# Side-chain swaps in a minibinder against a SnoaL-like protein

A methionine set in a loop marks this site on a bacterial protein with a SnoaL-like polyketide cyclase domain. Together with nearby phenylalanines and leucines, it offers a hydrophobic surface to the second helix of an 88-residue minibinder.

Target sequence: MSDQNRLEQNKQFVRKFFAAMDAKRFDEMEALLHPEHLFHLPMAREPLNVKTHMEVNKHIQKSLPIVKRVFEDQIAEGDKVVSRGRLSFQHIGEFNGAAPTNKVIEVSFIHIMRIKDGLNAEEWDEVNFLPLMKALGAVPESAGINWH

Starting binder, the initial lead: SKEFFKALDEIEEHLYEGQKDRDNPERIAFIFFVLQQVRFFRNYGADEEDAESFYNVVKRKYEKSKDKKFQKKALELVEKLLEVVKAM

This is the structural model for those sequences.
Amino acid sequence: MSDQNRLEQNKQFVRKFFAAMDAKRFDEMEALLHPEHLFHLPMAREPLNVKTHMEVNKHIQKSLPIVKRVFEDQIAEGDKVVSRGRLSFQHIGEFNGAAPTNKVIEVSFIHIMRIKDGLNAEEWDEVNFLPLMKALGAVPESAGINWH
Amino acid sequence: SKEFFKALDEIEEHLYEGQKDRDNPERIAFIFFVLQQVRFFRNYGADEEDAESFYNVVKRKYEKSKDKKFQKKALELVEKLLEVVKAM
């Protein structure tokens, strides 16, 4: 298999993984995780393993299910894929003290996946959560920099 | 001010300690999103409206959560942050 074909297959694997996650096909999502999978969150001092990643995702999606994901760019090199895009949640349940608003909240993301043995071995995720913080009432709607 | 950053540090320390409980997805999800708020305040500051909004969210979480001991301490620390901001 050529390097270029492998890199394209890696990009498609990332899309497959997120499709399972976003559709709440959790058995499929878990099956795509490497047994030694590590999920790095910028606000966590230690990464999440398979069990914790699955349980936290299930918990969050009960109240904030993902309703749309758009890949704006993907870059693959070696065993890693960088994905940039937007993702939308709908606030249908209580979350962090906030009663459901039914708002659809769109955030931008940059995500890195390392693929090993055809499985999701490691992730790093950066998400702009300001729109979510505003929608949950954690900051005023006026929060953030206004460049206009 | 020195008091503002100290109040943020105290919140962060409590959240990071609580994050060690890997079998509590409700707590982990709460910590993940609340640490985003603390990071925002550290980088851009917080006025009284910002701190009141944050306090009210944490108060509502405490009232609804079964994780009472953890959430009560989080509420106390966020209340301290609000008092520091009001004094600025």

Every structure here is predicted, and every binding outcome is computed rather than measured.

## Q19F

The binder's Gln19, in helix 1, touches target Ala44 and hydrogen-bonds to the Arg45 backbone. For the Q19F candidate, we'd expect binding to be far weaker than the current lead's. No reliable complex emerges, perhaps because phenylalanine cannot supply that hydrogen bond.

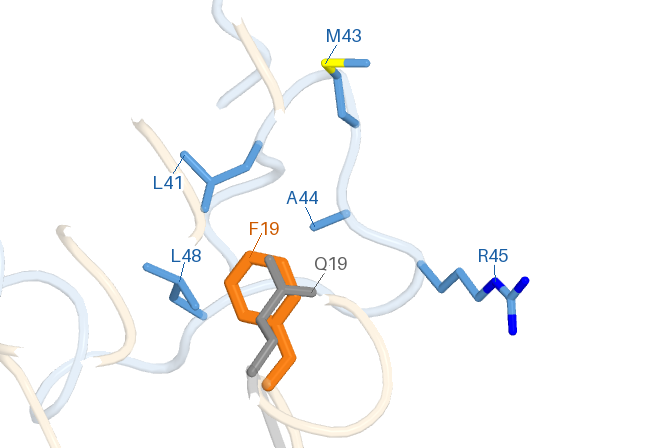
Q19F near target Ala44 and Arg45, with the old side chain gray, the new one orange and target residues blue. Here and below, any dashes link polar atoms that lie close in one sampled model; a bond that most other predictions lack is treated as absent in the text.

## R22H and E26Y

The binder's loop residue Arg22 hydrogen-bonds to target Pro47 and Thr52, while Glu26 in helix 2 meets target His59. Carrying R22H and E26Y, the candidate is predicted to bind far more weakly than the current lead. Its placement is uncertain, and neither swap can be blamed alone.

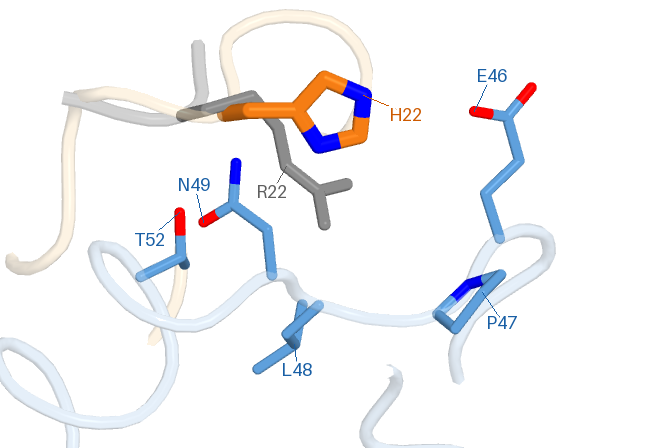
R22H near target Pro47 and Thr52.

## I28R

Ile28, in binder helix 2, rests on target Val56. Our model suggests that I28R severely hinders recognition. No dependable pose results, plausibly because a long, charged side chain suits this hydrophobic contact poorly.

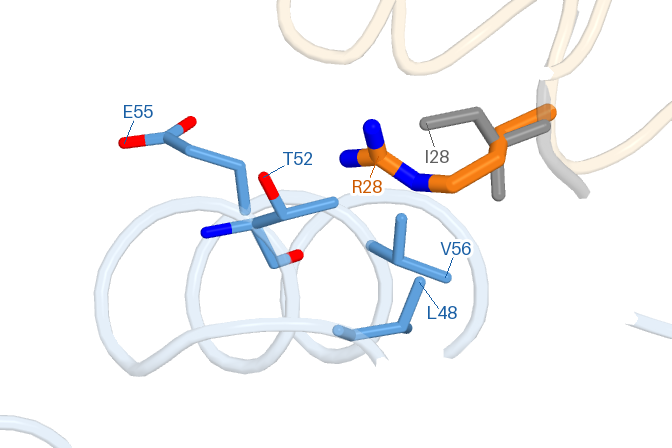
I28R, laid onto the earlier design's pose, near target Leu48 and Val56.

## Y16E and F40L

The binder's Tyr16 (helix 1) lies against target Arg45, and its Phe40 (helix 2) against Leu130, Ala143 and Gly144. With Y16E and F40L, we'd expect much weaker binding than the current lead's. The candidate finds no convincing position, and losing either ring could be responsible.

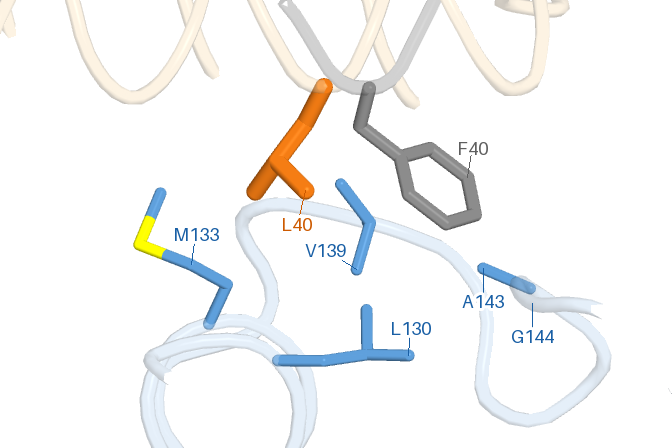
F40L near target Leu130, Ala143 and Gly144.

## Q36D

Gln36, in binder helix 2, touches target Phe129. Carrying Q36D, the candidate is predicted to bind more strongly and becomes the current lead. Aspartate keeps Phe129 and adds Met43, the target's loop methionine, while binder Phe32 gains Met43 and Val56. The shorter side chain may let the helix settle closer, although binder Arg39 loses its salt bridge to target Glu126.

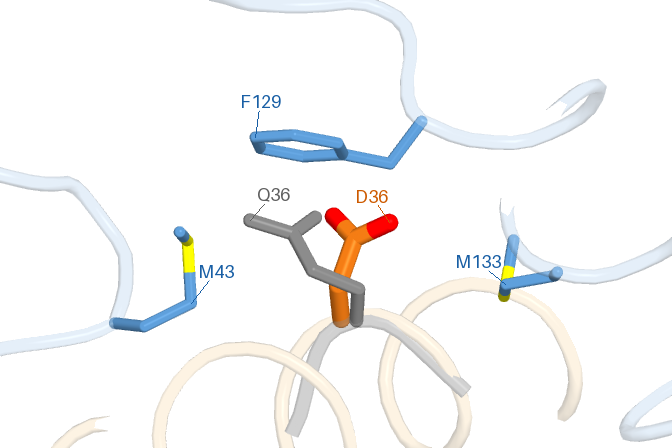
Q36D near target Met43 and Phe129.

## D36K

The binder's new Asp36 lies against target Met43 and Phe129. Our model suggests that D36K greatly impairs recognition. Lysine keeps both partners, but binder Phe54 loses its backbone hydrogen bond to target Ala138. Positive charge may be unwelcome here.

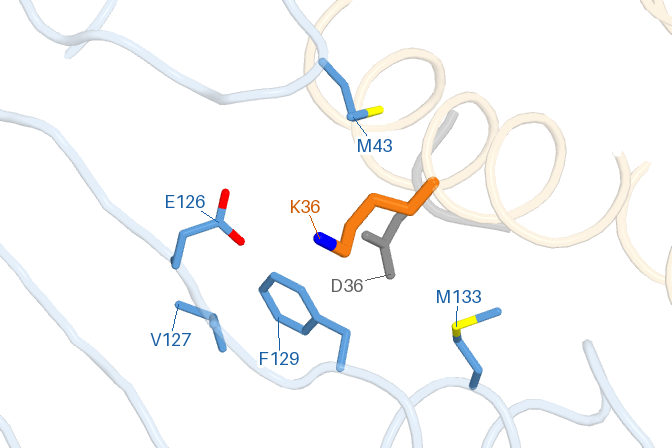
D36K near target Met43, Glu126 and Phe129.

## P25R and V57L

The binder's Pro25 (helix 2) contacts target Glu55 and Val56, and its Val57 (helix 3) contacts Ala138. For P25R with V57L, we'd expect binding far below the current lead's. No trustworthy arrangement appears. Losing proline may loosen the start of helix 2, though the swaps cannot be separated.

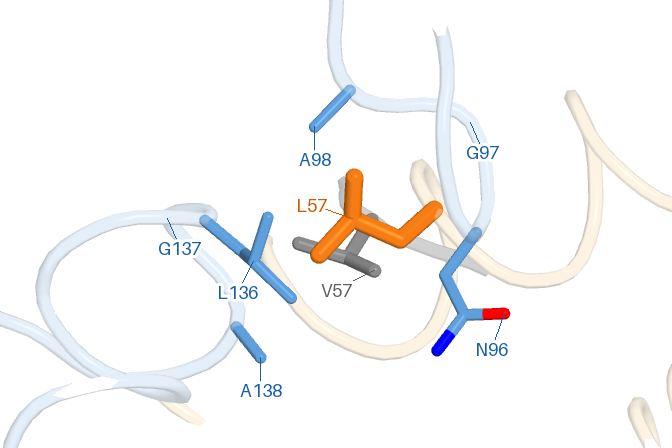
V57L near target Asn96, Leu136 and Ala138.

## F30T

Phe30, in binder helix 2, leans on target Asn96. Carrying F30T, the candidate is expected to be a weaker binder than the current lead. Threonine keeps that contact and adds a hydrogen bond to Asn96, which apparently does not compensate for the ring.

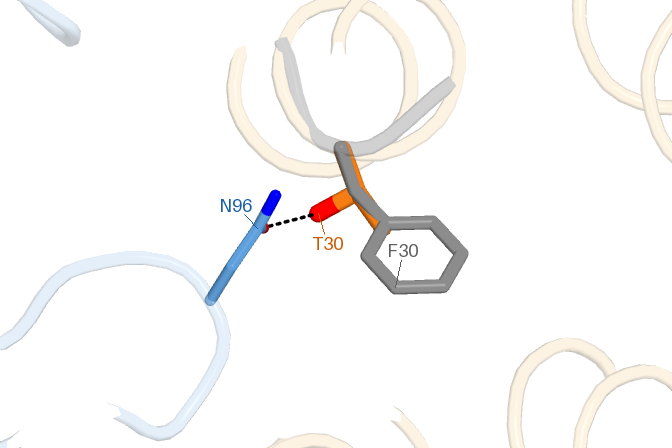
F30T beside target Asn96.

## V57F

The binder's Val57 touches only target Ala138. Our model suggests that V57F enhances recognition, and this candidate becomes the current lead. The ring also reaches target Asn96 and Leu136, likely filling space that valine leaves open.

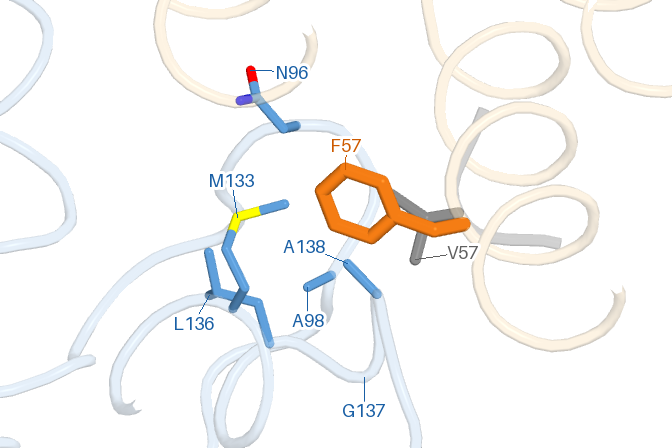
V57F near target Asn96, Leu136 and Ala138.

## Y44N and F57Y

The binder's Tyr44 (helix 2) meets target Ile145, while its Phe57 spans Asn96, Leu136 and Ala138. With Y44N and F57Y, we'd expect weaker binding than the current lead's. Asn44 has no lasting partner, and Tyr57 hydrogen-bonds to Asn96 while trading target Leu136 for Met133. Either loss of packing could account for the decline.

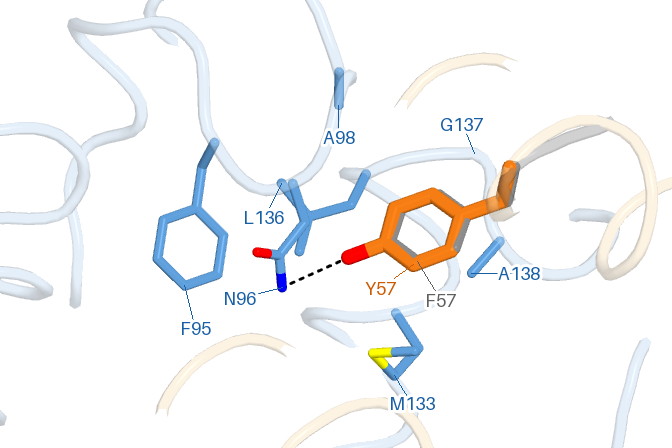
F57Y near target Asn96, Met133 and Ala138.

## K61S

Lys61, in binder helix 3, rests against target Asn96. Carrying K61S, the candidate is predicted to bind about as well as the current lead, which stays. Ser61 retains the contact and adds a backbone hydrogen bond, perhaps offsetting packing lost along binder helix 2.

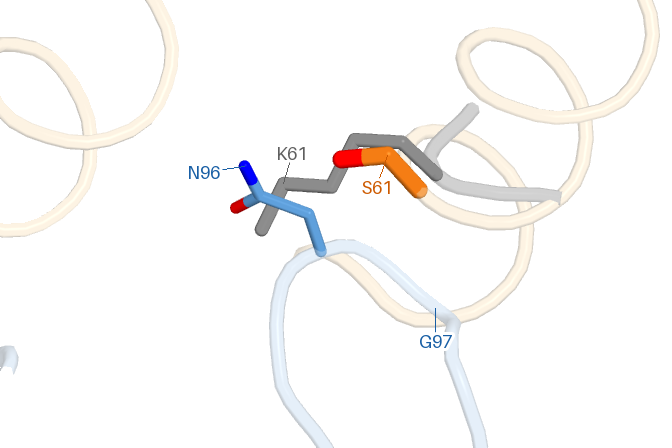
K61S beside target Asn96 and Gly97.

## F32W and F33Y

In binder helix 2, Phe32 contacts target Leu41, Met43, Ala44 and Leu48, and Phe33 contacts target Phe95, Phe129, Leu132 and Met133. Our model suggests that F32W with F33Y sharply hinders recognition. Trp32 shifts toward target Phe39, Ile60 and Phe129, Tyr33 loses Met133, and binder Gln19 and Asp36 let go of Met43. The larger rings may together disturb a close fit.

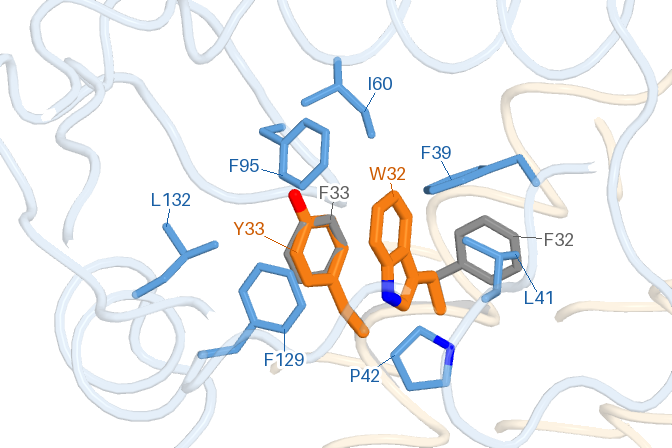
F32W and F33Y near target Leu41, Phe95 and Phe129.

## Y16L

The binder's Tyr16 lies along target Arg45. For the Y16L candidate, we'd expect binding to be weaker than the current lead's. Leucine still touches Arg45, so the contacts alone give no explanation, though an aromatic ring may suit arginine's flat, charged end better.

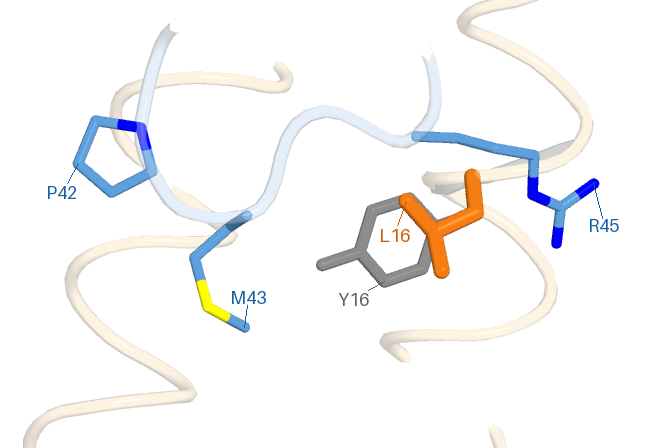
Y16L near target Met43 and Arg45.

## Q37V and K64V

The binder's Gln37 (helix 2) touches target Met133 and Val139, and its Lys64 (helix 3) touches Glu94 and Gly97. Carrying Q37V and K64V, the candidate is predicted to bind far more strongly and becomes the current lead. Val37 keeps Met133, Val64 only grazes its neighbors, and binder Phe33 exchanges target Phe129 for Leu136 and Ala138. A compact nonpolar residue may suit the surface around Met133, but neither swap is tested alone.

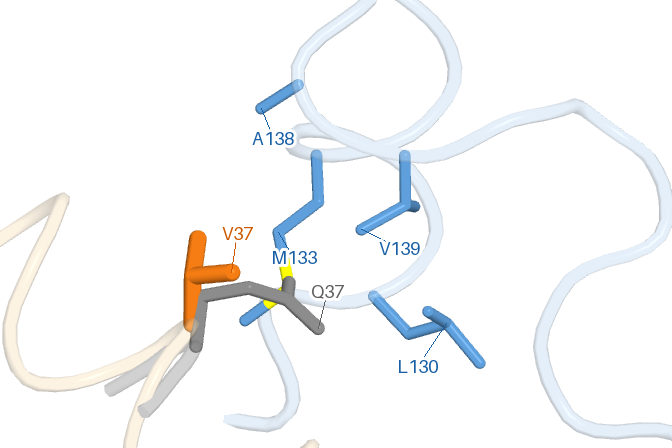
Q37V near target Met133 and Val139.

## R22E

The binder's Arg22 hydrogen-bonds to the backbone of target Pro47. Our model suggests that R22E leaves recognition about the same, so the current lead stays. Glu22 makes no persistent contact and binder Gln19 loses its hydrogen bonds, but a new salt bridge from binder Glu13 to target Arg45 may compensate.

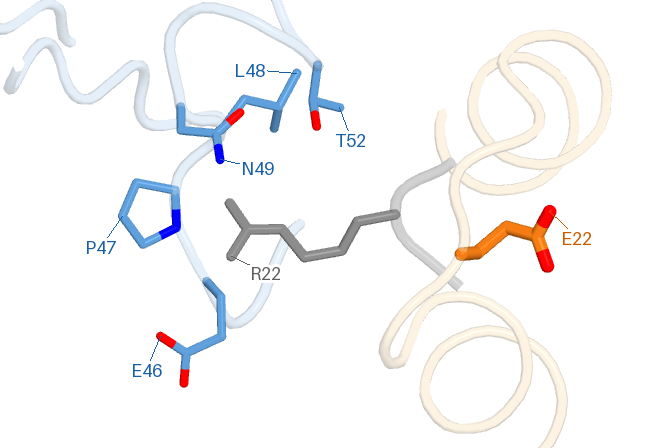
R22E near target Pro47 and Thr52.

## D36E

The binder's Asp36 now touches target Met43 and Met133. For D36E, we'd expect binding on par with the current lead's, and aspartate is retained. Glutamate contacts target Met43 and Phe129. Taken with glutamine and lysine, this suggests that charge matters more than length, although no contact explains why.

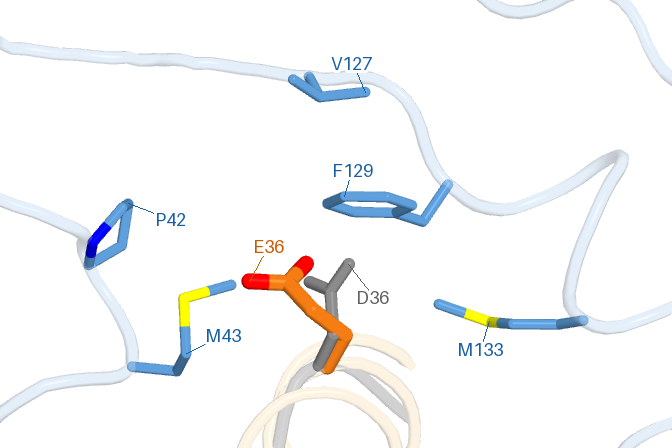
D36E near target Met43, Phe129 and Met133.

## F33W and R39M

The binder's Phe33 nestles among target Phe95, Leu132, Met133, Leu136 and Ala138. Further along helix 2, Arg39 touches target Pro42 and pairs with Glu126. Carrying F33W and R39M, the candidate is predicted to bind less well than the current lead. Trp33 trades Leu136 and Ala138 for target Ile60 and Phe129, while Met39 gains target Met43 but forfeits the salt bridge. Either change could be the cause.

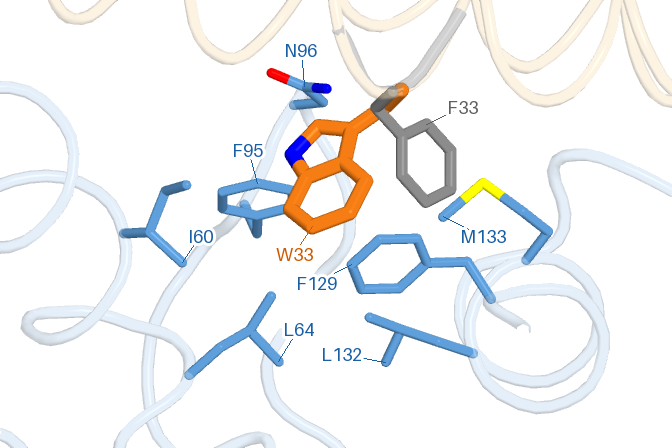
F33W near target Ile60, Phe95 and Phe129.

## What the target wants from a binder

The best design overall carries Q36D, Q37V, V57F and K64V. It has a confidently modelled interface and is predicted to bind far better than the start.

Final sequence: SKEFFKALDEIEEHLYEGQKDRDNPERIAFIFFVLDVVRFFRNYGADEEDAESFYNFVKRKYEVSKDKKFQKKALELVEKLLEVVKAM

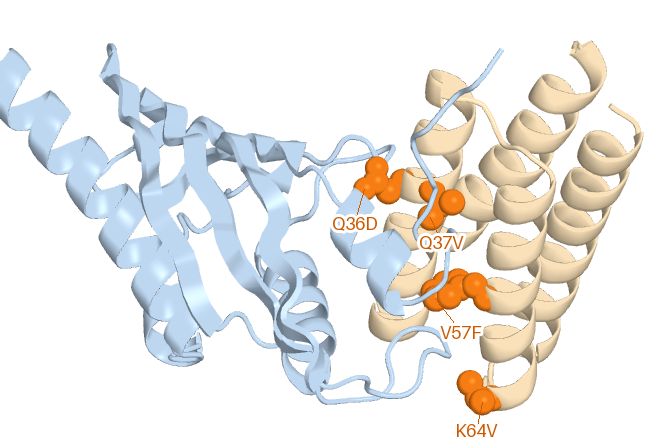
The final complex, with the target pale blue, the binder pale orange and side chains that differ from the start as orange spheres.

The predictions favor a hydrophobic face on binder helix 2, with Phe32 against the target's Met43 loop, Phe33 between target Phe95 and Met133, and Phe40 by target Leu130. They prefer an acidic residue at binder position 36, tyrosine at 16, glutamine at 19, isoleucine at 28, and phenylalanine at 30 and 57. Valines at 37 and 64 are favored as a pair, while position 22 tolerates glutamate and 61 tolerates serine.

They disfavor positive charge at binder positions 28 and 36, phenylalanine at 19, loss of the ring at 16 or 30, and enlarging 32 and 33 together. Near target Asn96, an added hydrogen bond appears to be no substitute for aromatic packing.